Designing a minibinder for TFB5

The target is general transcription and DNA repair factor IIH subunit TFB5, from Pezizomycotina.

Target sequence: MPRAVKGVLVECDPSIKAIILKIDEDHHHAFIVEDLDEDHLVVKEAKLAELKERLEKILEKTQMMEKDDDSDPDQPG

Starting binder: PSAYLVMELNEKGIVKRGIIYFEDPRRYTAYTIEMENLKDNARKAIERVVRFVRDLGYRVLEVEVVRRGKIVYVRVTAVN

In silico complex, binder last:
Amino acid sequence: MPRAVKGVLVECDPSIKAIILKIDEDHHHAFIVEDLDEDHLVVKEAKLAELKERLEKILEKTQMMEKDDDSDPDQPG
Amino acid sequence: PSAYLVMELNEKGIVKRGIIYFEDPRRYTAYTIEMENLKDNARKAIERVVRFVRDLGYRVLEVEVVRRGKIVYVRVTAVN
Repeated sequence: MPRAVKGVLVECDPSIKAIILKIDEDHHHAFIVEDLDEDHLVVKEAKLAELKERLEKILEKTQMMEKDDDSDPDQPG
Repeated sequence: PSAYLVMELNEKGIVKRGIIYFEDPRRYTAYTIEMENLKDNARKAIERVVRFVRDLGYRVLEVEVVRRGKIVYVRVTAVN
């Protein structure tokens, strides 16, 4: 009986794909079945939810850093 | 060995959903890859199956395509 691998084809912007590839590399290649092209990956179905969580955390940090650039350094006196 | 793709197209010819199936004898592994709501037309989806098979180390000999309404059936014949 052959081993079974279930995957999901994911389409994403190249900048998002680069982040996903970094996450995969940092986790011993736990997420990616195949890297197909600039905008496409095959991700292990069982790992998709965890990948989304890690990606969301990274994107939230980027958004929070952009808001911190609005800090007011002005001080009376 | 052969890879199979079955896909449903919307009225604009874009892949609404599809499944790739490939039993790889070298790895004794059956791959099932689901696709949903992509921006691909049928040709692009077929190219992705071909790329998948090539990434597994095969050469593609032939691609057979049959369309029955909005359903497209594809067989990709792979060789060493």

Every structure and every effect on binding described here comes from computation, not from an experiment.

The first mutant carries Thr32→Phe, Arg48→Tyr and Arg51→Trp. The binder's Thr32, on its third strand, makes backbone hydrogen bonds with target Val5 and Gly7. On the binder's helix, Arg48 forms a salt bridge with target Asp37 and a hydrogen bond to His40, while Arg51 bonds to the backbone of target Leu36. Is this mutant going to bind worse than the starting design?

Prediction: Yes, worse. No reliable bound arrangement emerges, perhaps because three aromatic rings crowd the interface. The starting design remains the incumbent, the best so far and the one on which the next mutant is built.

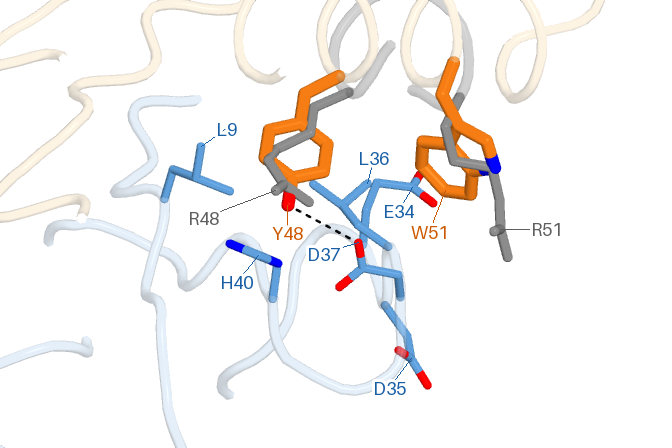
Arg48→Tyr and Arg51→Trp near target Leu36, Asp37 and His40, with old side chains in gray, new ones in orange and target residues in blue. Dashes in these pictures mark polar contacts in a single prediction; some don't hold up in repeat predictions, and the text doesn't count them.

Asp40→Arg reverses the charge of a binder loop residue that sits near another acid, target Glu11. True or false: this mutant would outperform the incumbent.

Prediction: False, it would fall far short. A positive charge facing a glutamate looks attractive on paper, yet the mutant cannot be placed on the target with confidence. The contacts do not explain why.

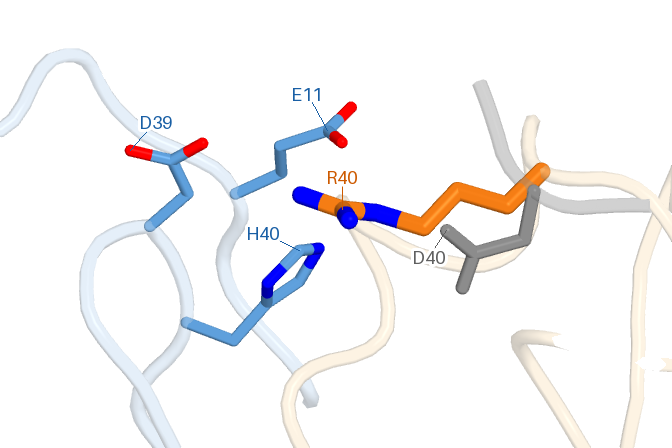
Asp40→Arg laid onto the incumbent's pose, with target Glu11, Asp39 and His40.

Thr29→Gln and Tyr31→Met change two binder strand residues that rest on target Val5, and Leu38→Gln changes a loop residue that rests on target Leu9. Is this mutant predicted to bind more strongly?

Prediction: No, it appears to bind much more weakly, and its position on the target is uncertain. Flexible and mostly polar replacements may cover these hydrophobic side chains poorly, though no single mutation can be blamed.

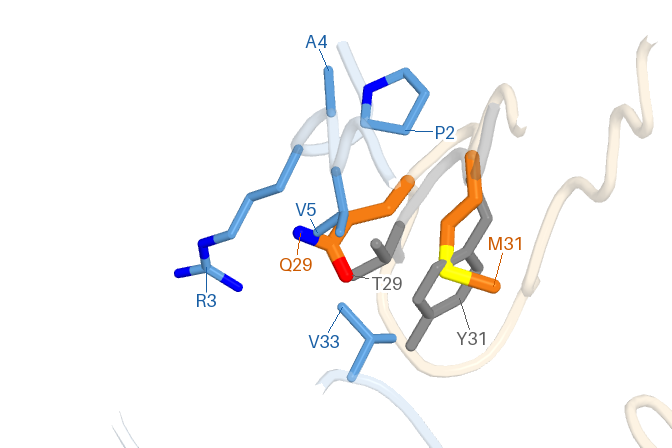
Thr29→Gln and Tyr31→Met overlaid on the incumbent's pose, near target Val5 and Val33.

Tyr28→Thr, Ile33→Val and Met35→Tyr all fall on the binder's third strand. Tyr28 lies against target Met1 and Pro2 and pairs with the backbone of Arg3. Ile33 touches target Val8 and Val42, and Met35 touches target Leu9. What happens to binding if we go with all three?

Prediction: It gets much weaker, with no dependable model of the complex. Shrinking two side chains while enlarging a third may spoil the strand's fit.

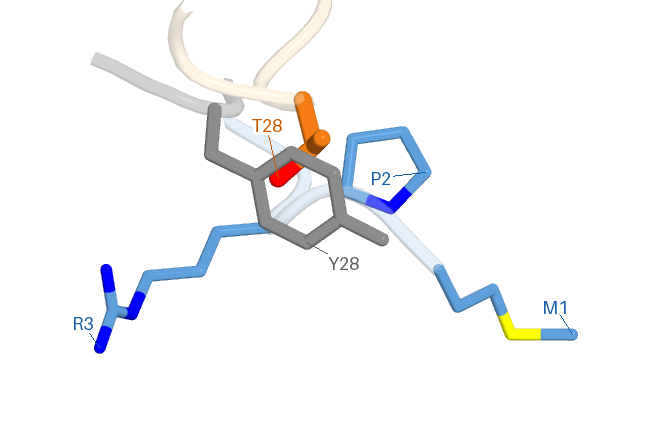
Tyr28→Thr superimposed on the incumbent's pose, beside target Met1, Pro2 and Arg3.

Next come Tyr31→Val, Ile33→Met and Arg48→Tyr. In the incumbent, Tyr31 covers target Val5, Ile33 sits against target Val8 and Val42, and Arg48 reaches target Asp37 and His40. If we introduce these mutations, should we expect the binder to improve?

Prediction: No, expect a steep decline. The mutant finds no convincing place to dock. Methionine may fit less neatly than branched isoleucine, or the tyrosine may be too bulky for position 48, but the effects cannot be separated.

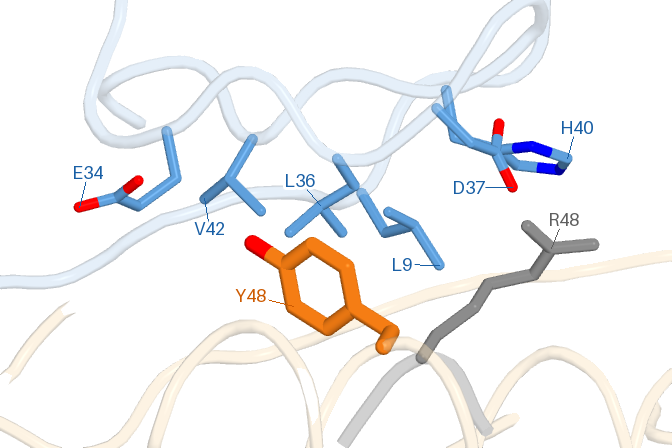
Arg48→Tyr laid onto the incumbent's pose, among target Leu9, Leu36, Asp37 and His40.

Thr29→Asp, Ala30→Ile and Ile33→Ser return to the binder's strand. Thr29 touches target Val5, Ala30 pairs with the backbone of target Arg3 and Val5, and Ile33 meets target Val8 and Val42. Is this mutant going to bind worse?

Prediction: Yes, far worse, and its contacts are too uncertain to read. A plausible reason is that aspartate and serine are poor partners for valines, since burying a polar group costs its hydrogen bonds to water.

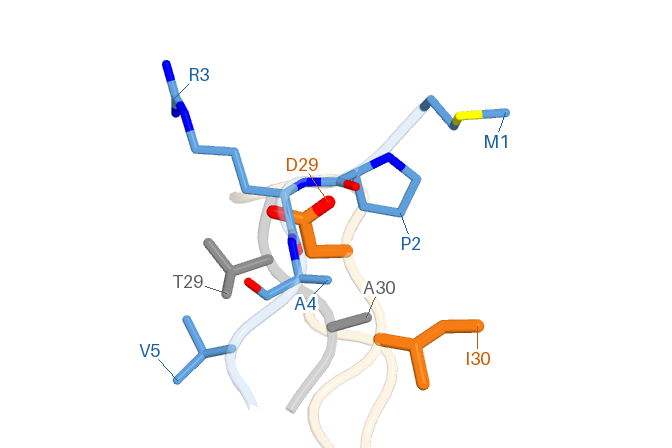
Ala30→Ile and Thr29→Asp overlaid on the incumbent's pose, alongside target Met1 through Val5.

Arg27→Ile puts a hydrophobic residue in the binder loop just before that strand, where the arginine only grazes target Arg3. True or false: this mutant would bind better than the incumbent.

Prediction: False, it would underperform badly, with no trustworthy bound pose. So slight a contact does not account for so large a loss.

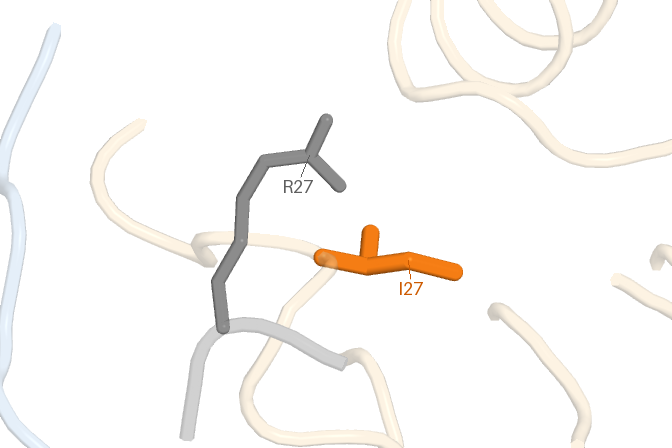
Arg27→Ile superimposed on the incumbent's pose, with no target residue close enough to draw.

Asp55→Lys reverses a charge on the binder's helix. The aspartate presses against target Glu34, placing two negative charges side by side. Is this mutant predicted to bind more strongly?

Prediction: Yes, it appears to bind much more strongly. Lys55 lies against target Glu34 and Leu36. Elsewhere, binder Arg51 gains contact with target Asp37, while binder Lys39 lets go of target Glu11. No salt bridge appears for the new lysine, so the likely benefit is relief of repulsion on an acidic stretch of the target, plus packing from its long side chain. This mutant becomes the incumbent.

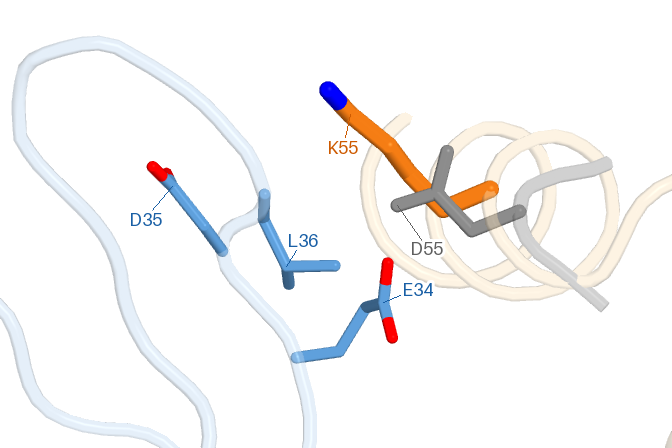
Asp55→Lys with target Glu34, Asp35 and Leu36.

Leu38→Ile reshapes the binder loop residue that touches target Leu9, and Lys55→Glu replaces the lysine lying against target Glu34 and Leu36. What happens to binding with this pair?

Prediction: It gets much weaker, and the complex is no longer modelled with confidence. Restoring an acid beside target Glu34 probably restores the repulsion, although the loop mutation may contribute. Leu38 and Lys55 stay.

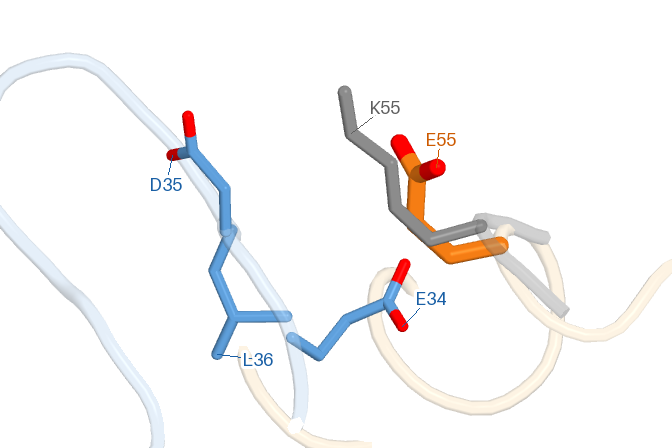
Lys55→Glu beside target Glu34, Asp35 and Leu36.

Met35→Ile changes a binder strand residue resting on target Leu9. It comes with Arg48→Thr, which removes the helix side chain bonded to target Asp37 and His40. If we introduce both, should we expect the binder to improve?

Prediction: Yes, improvement is expected. Ile35 and Thr48 both touch target Leu9, and other binder residues take up the arginine's partners: Arg51 forms a salt bridge with target Asp37, and Asp40 hydrogen-bonds to target His40. Binder Lys39 also regains its backbone hydrogen bond to target Glu11. Closer packing around Leu9 may explain the gain, though neither mutation is tested alone. Both pass into the new incumbent.

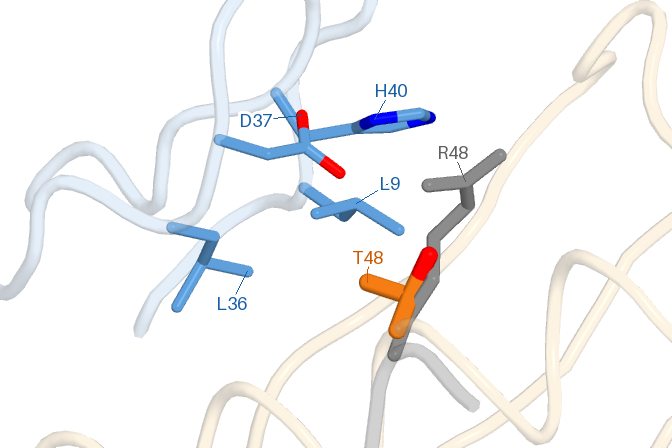
Arg48→Thr with target Leu9, Leu36, Asp37 and His40.

Arg51→Lys keeps the positive charge at a binder helix position that touches target Leu36 and forms the salt bridge with Asp37. Is this mutant going to bind worse?

Prediction: No, about equally. Lysine keeps the salt bridge and packing with target Asp37 but loses contact with Leu36, which suggests that either basic residue serves here. The incumbent keeps Arg51.

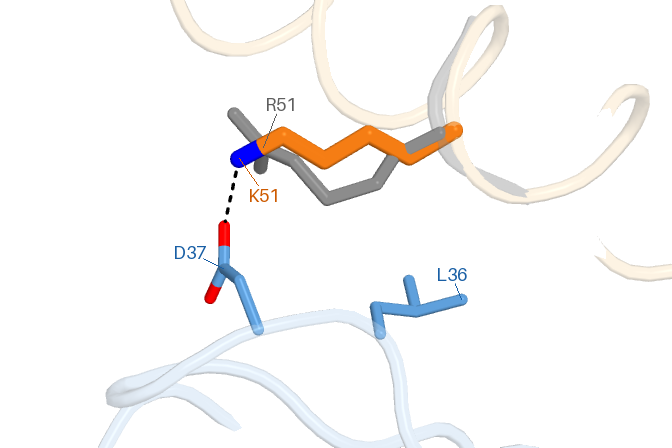
Arg51→Lys next to target Leu36 and Asp37.

Tyr28→Asp, Asp40→Ile and Thr48→Leu span the binder's strand, loop and helix. Tyr28 contacts target Met1, Pro2 and Arg3. Asp40 bonds to target His40 but sits near the like charge of Glu11, and Thr48 touches target Leu9. True or false: this mutant would outperform the incumbent.

Prediction: True, it would. Leu48 reaches target Leu9, Leu36 and His40, while Ile40 only brushes the target. Asp28 gives up target Met1 but keeps Pro2 and the backbone pairing with Arg3. On the helix, Lys44 takes over the salt bridge to target Asp37 from Arg51, which now bonds to the backbone of target Leu36, and binder Glu47 comes near the same aspartate.

Fuller hydrophobic packing at 48 and one less acid near target Glu11 are plausible reasons, but the credit belongs to the set. This mutant becomes the incumbent.

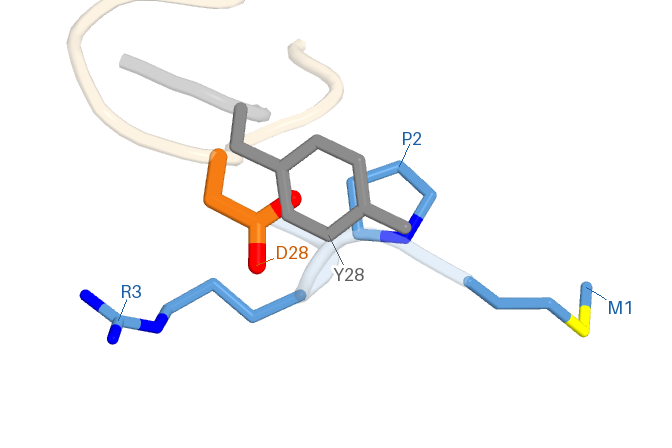
Tyr28→Asp beside target Met1, Pro2 and Arg3.

Leu48→Asn and Leu56→Asn put polar amides in place of two leucines on the binder's helix. Leu48 nestles among target Leu9, Leu36 and His40, whereas Leu56 hardly reaches target Glu34. Is this mutant predicted to bind more strongly?

Prediction: No, it appears to bind far more weakly. Both asparagines keep the neighbours the leucines had, so the loss probably lies in the kind of contact. An amide is a poor match for the target's leucines, and asparagine also tends to destabilize helices.

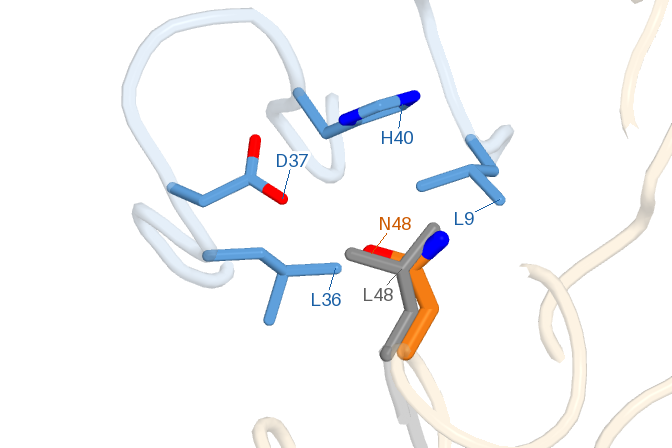
Leu48→Asn among target Leu9, Leu36, Asp37 and His40.

Glu34→Tyr and Lys55→His replace two charged binder residues. The binder's own Glu34 pairs with the backbone of target Gly7 and Leu9 and lies near negatively charged target Glu45. Lys55 rests on the target's Glu34. What happens to binding if we make both mutations?

Prediction: Nothing much; it is roughly unchanged. Tyr34 preserves the backbone pairing and lies against target Lys6 and Glu45. His55 bonds to the backbone of target Asp35 and touches Leu36. Position 55 may not strictly need lysine, though a gain and a loss could be cancelling. Neither mutation is carried forward.

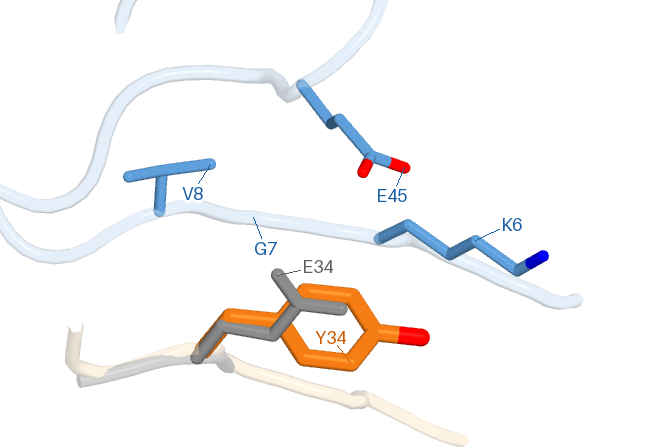
Glu34→Tyr with target Lys6, Gly7, Val8 and Glu45.

Ala30→Gly and Ile35→Arg both sit on the binder's third strand, where Ala30 pairs with the backbone of target Arg3 and Val5 and Ile35 covers target Leu9. If we introduce them, should we expect an improvement?

Prediction: No, expect a large decline. Gly30 keeps the backbone bonds, and Arg35 touches target Leu9 and even bonds to its backbone, but binder Leu48 loses contact with that leucine. A charge may disrupt this hydrophobic cluster, and glycine may loosen the strand.

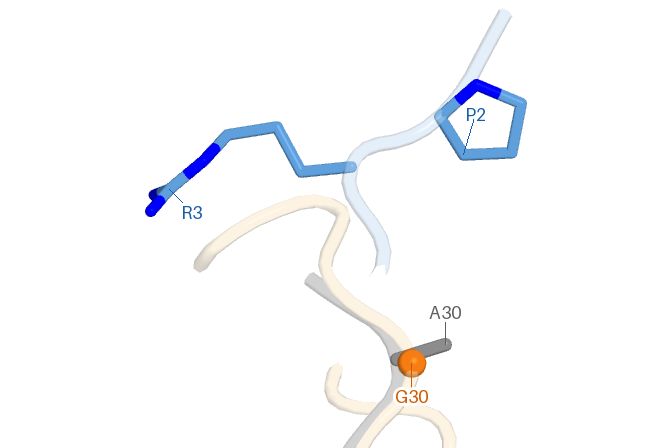
Ala30→Gly near target Pro2 and Arg3.

Tyr31→Val and Phe52→Met remove two aromatic rings from the binder. Tyr31, on the strand, lies against target Val5 and Val33, and Phe52, on the helix, against target Glu34 and Leu36. Is this mutant going to bind worse?

Prediction: No, about equally. Val31 only skims the two valines, Met52 retains just Leu36, and binder Arg51 loses its bond to the target's backbone. Smaller hydrophobic residues appear adequate at both positions, but the incumbent stands.

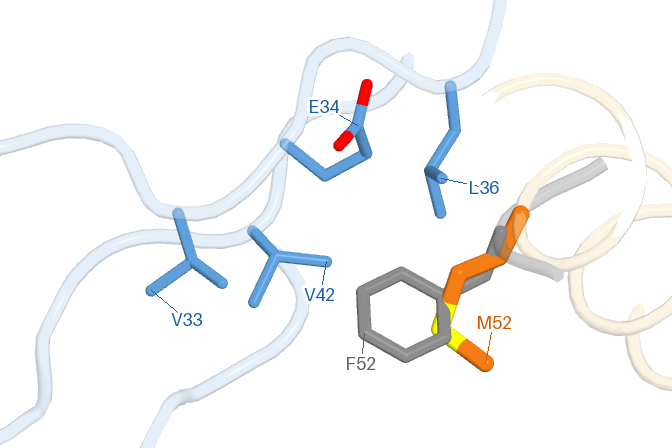
Phe52→Met with target Val33, Glu34, Leu36 and Val42.

Tyr31→Trp, Leu38→Trp and Lys55→Tyr bring large rings to the binder's strand, loop and helix. Tyr31 contacts target Val5 and Val33, Leu38 contacts target Leu9, and Lys55 contacts target Glu34. True or false: this mutant would beat the incumbent.

Prediction: False, it would underperform by a wide margin. No credible docked structure results. The added bulk may keep the two surfaces from closing, though which ring matters is unclear.

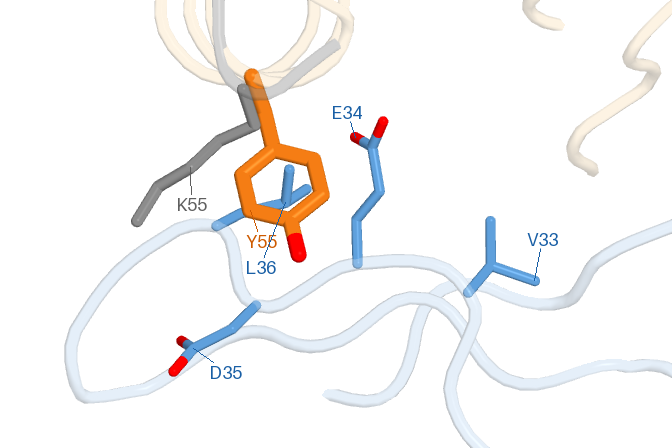
Lys55→Tyr alongside target Val33, Glu34, Asp35 and Leu36.

Leu48→Tyr enlarges the binder helix residue seated among target Leu9, Leu36 and His40. It is paired with Val65→Ile on the binder's fourth strand, where the valine makes no consistent contact with the target. Is this mutant predicted to bind more strongly?

Prediction: No, it appears to bind more weakly. Tyr48 keeps the leucine's partners and adds hydrogen bonds to target Asp37 and His40, while Ile65 stays out of the interface. However, binder Lys44 loses its salt bridge to Asp37, and binder Arg51 loses its packing there. The ring may displace more useful interactions than it supplies.

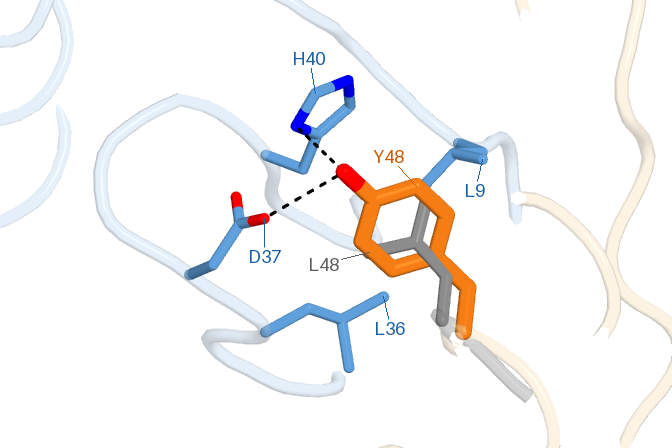
Leu48→Tyr among target Leu9, Leu36, Asp37 and His40.

The best design overall is therefore the incumbent that differs from the start by Tyr28→Asp, Met35→Ile, Asp40→Ile, Arg48→Leu and Asp55→Lys. Its interface is modelled with confidence, and it is predicted to bind far better than the starting design.

Final binder: PSAYLVMELNEKGIVKRGIIYFEDPRRDTAYTIEIENLKINARKAIELVVRFVRKLGYRVLEVEVVRRGKIVYVRVTAVN

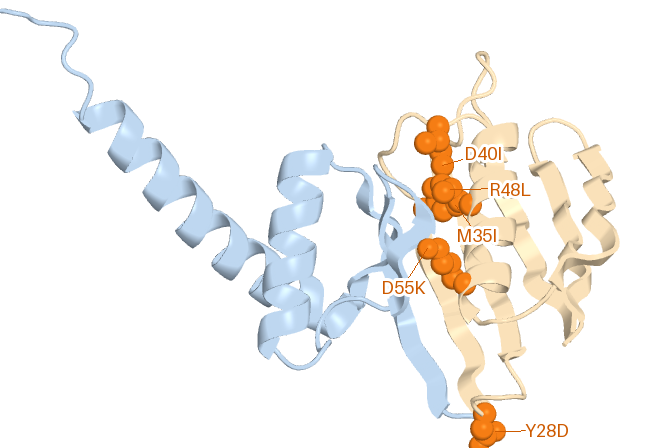
The whole final complex, with the target in pale blue, the binder in pale orange and the side chains that differ from the start as orange spheres.

What does this target want from a binder? The predictions favor a strand that pairs with its own, with binder positions 28, 30, 32 and 34 making backbone hydrogen bonds to target Arg3, Val5, Gly7 and Leu9. Alongside that pairing they favor medium-sized hydrophobic side chains: Ile33 against target Val8 and Val42, and Ile35, Leu38 and Leu48 around target Leu9. Binder positions 31 and 52 appear to accept either their aromatic residues or smaller hydrophobic ones.

Facing the target's acidic Glu34 and Asp37, the predictions favor basic residues on the binder's helix: lysine at 44, arginine or lysine at 51, and above all lysine in place of an acid at 55, the only gain traced to a single mutation. They disfavor arginine at 40 and isoleucine at 27. With less certainty, because those mutations come in groups, they also argue against asparagine or tyrosine at 48, polar or charged residues at 33, 35 and 38, glycine in the pairing strand, and several bulky rings added at once.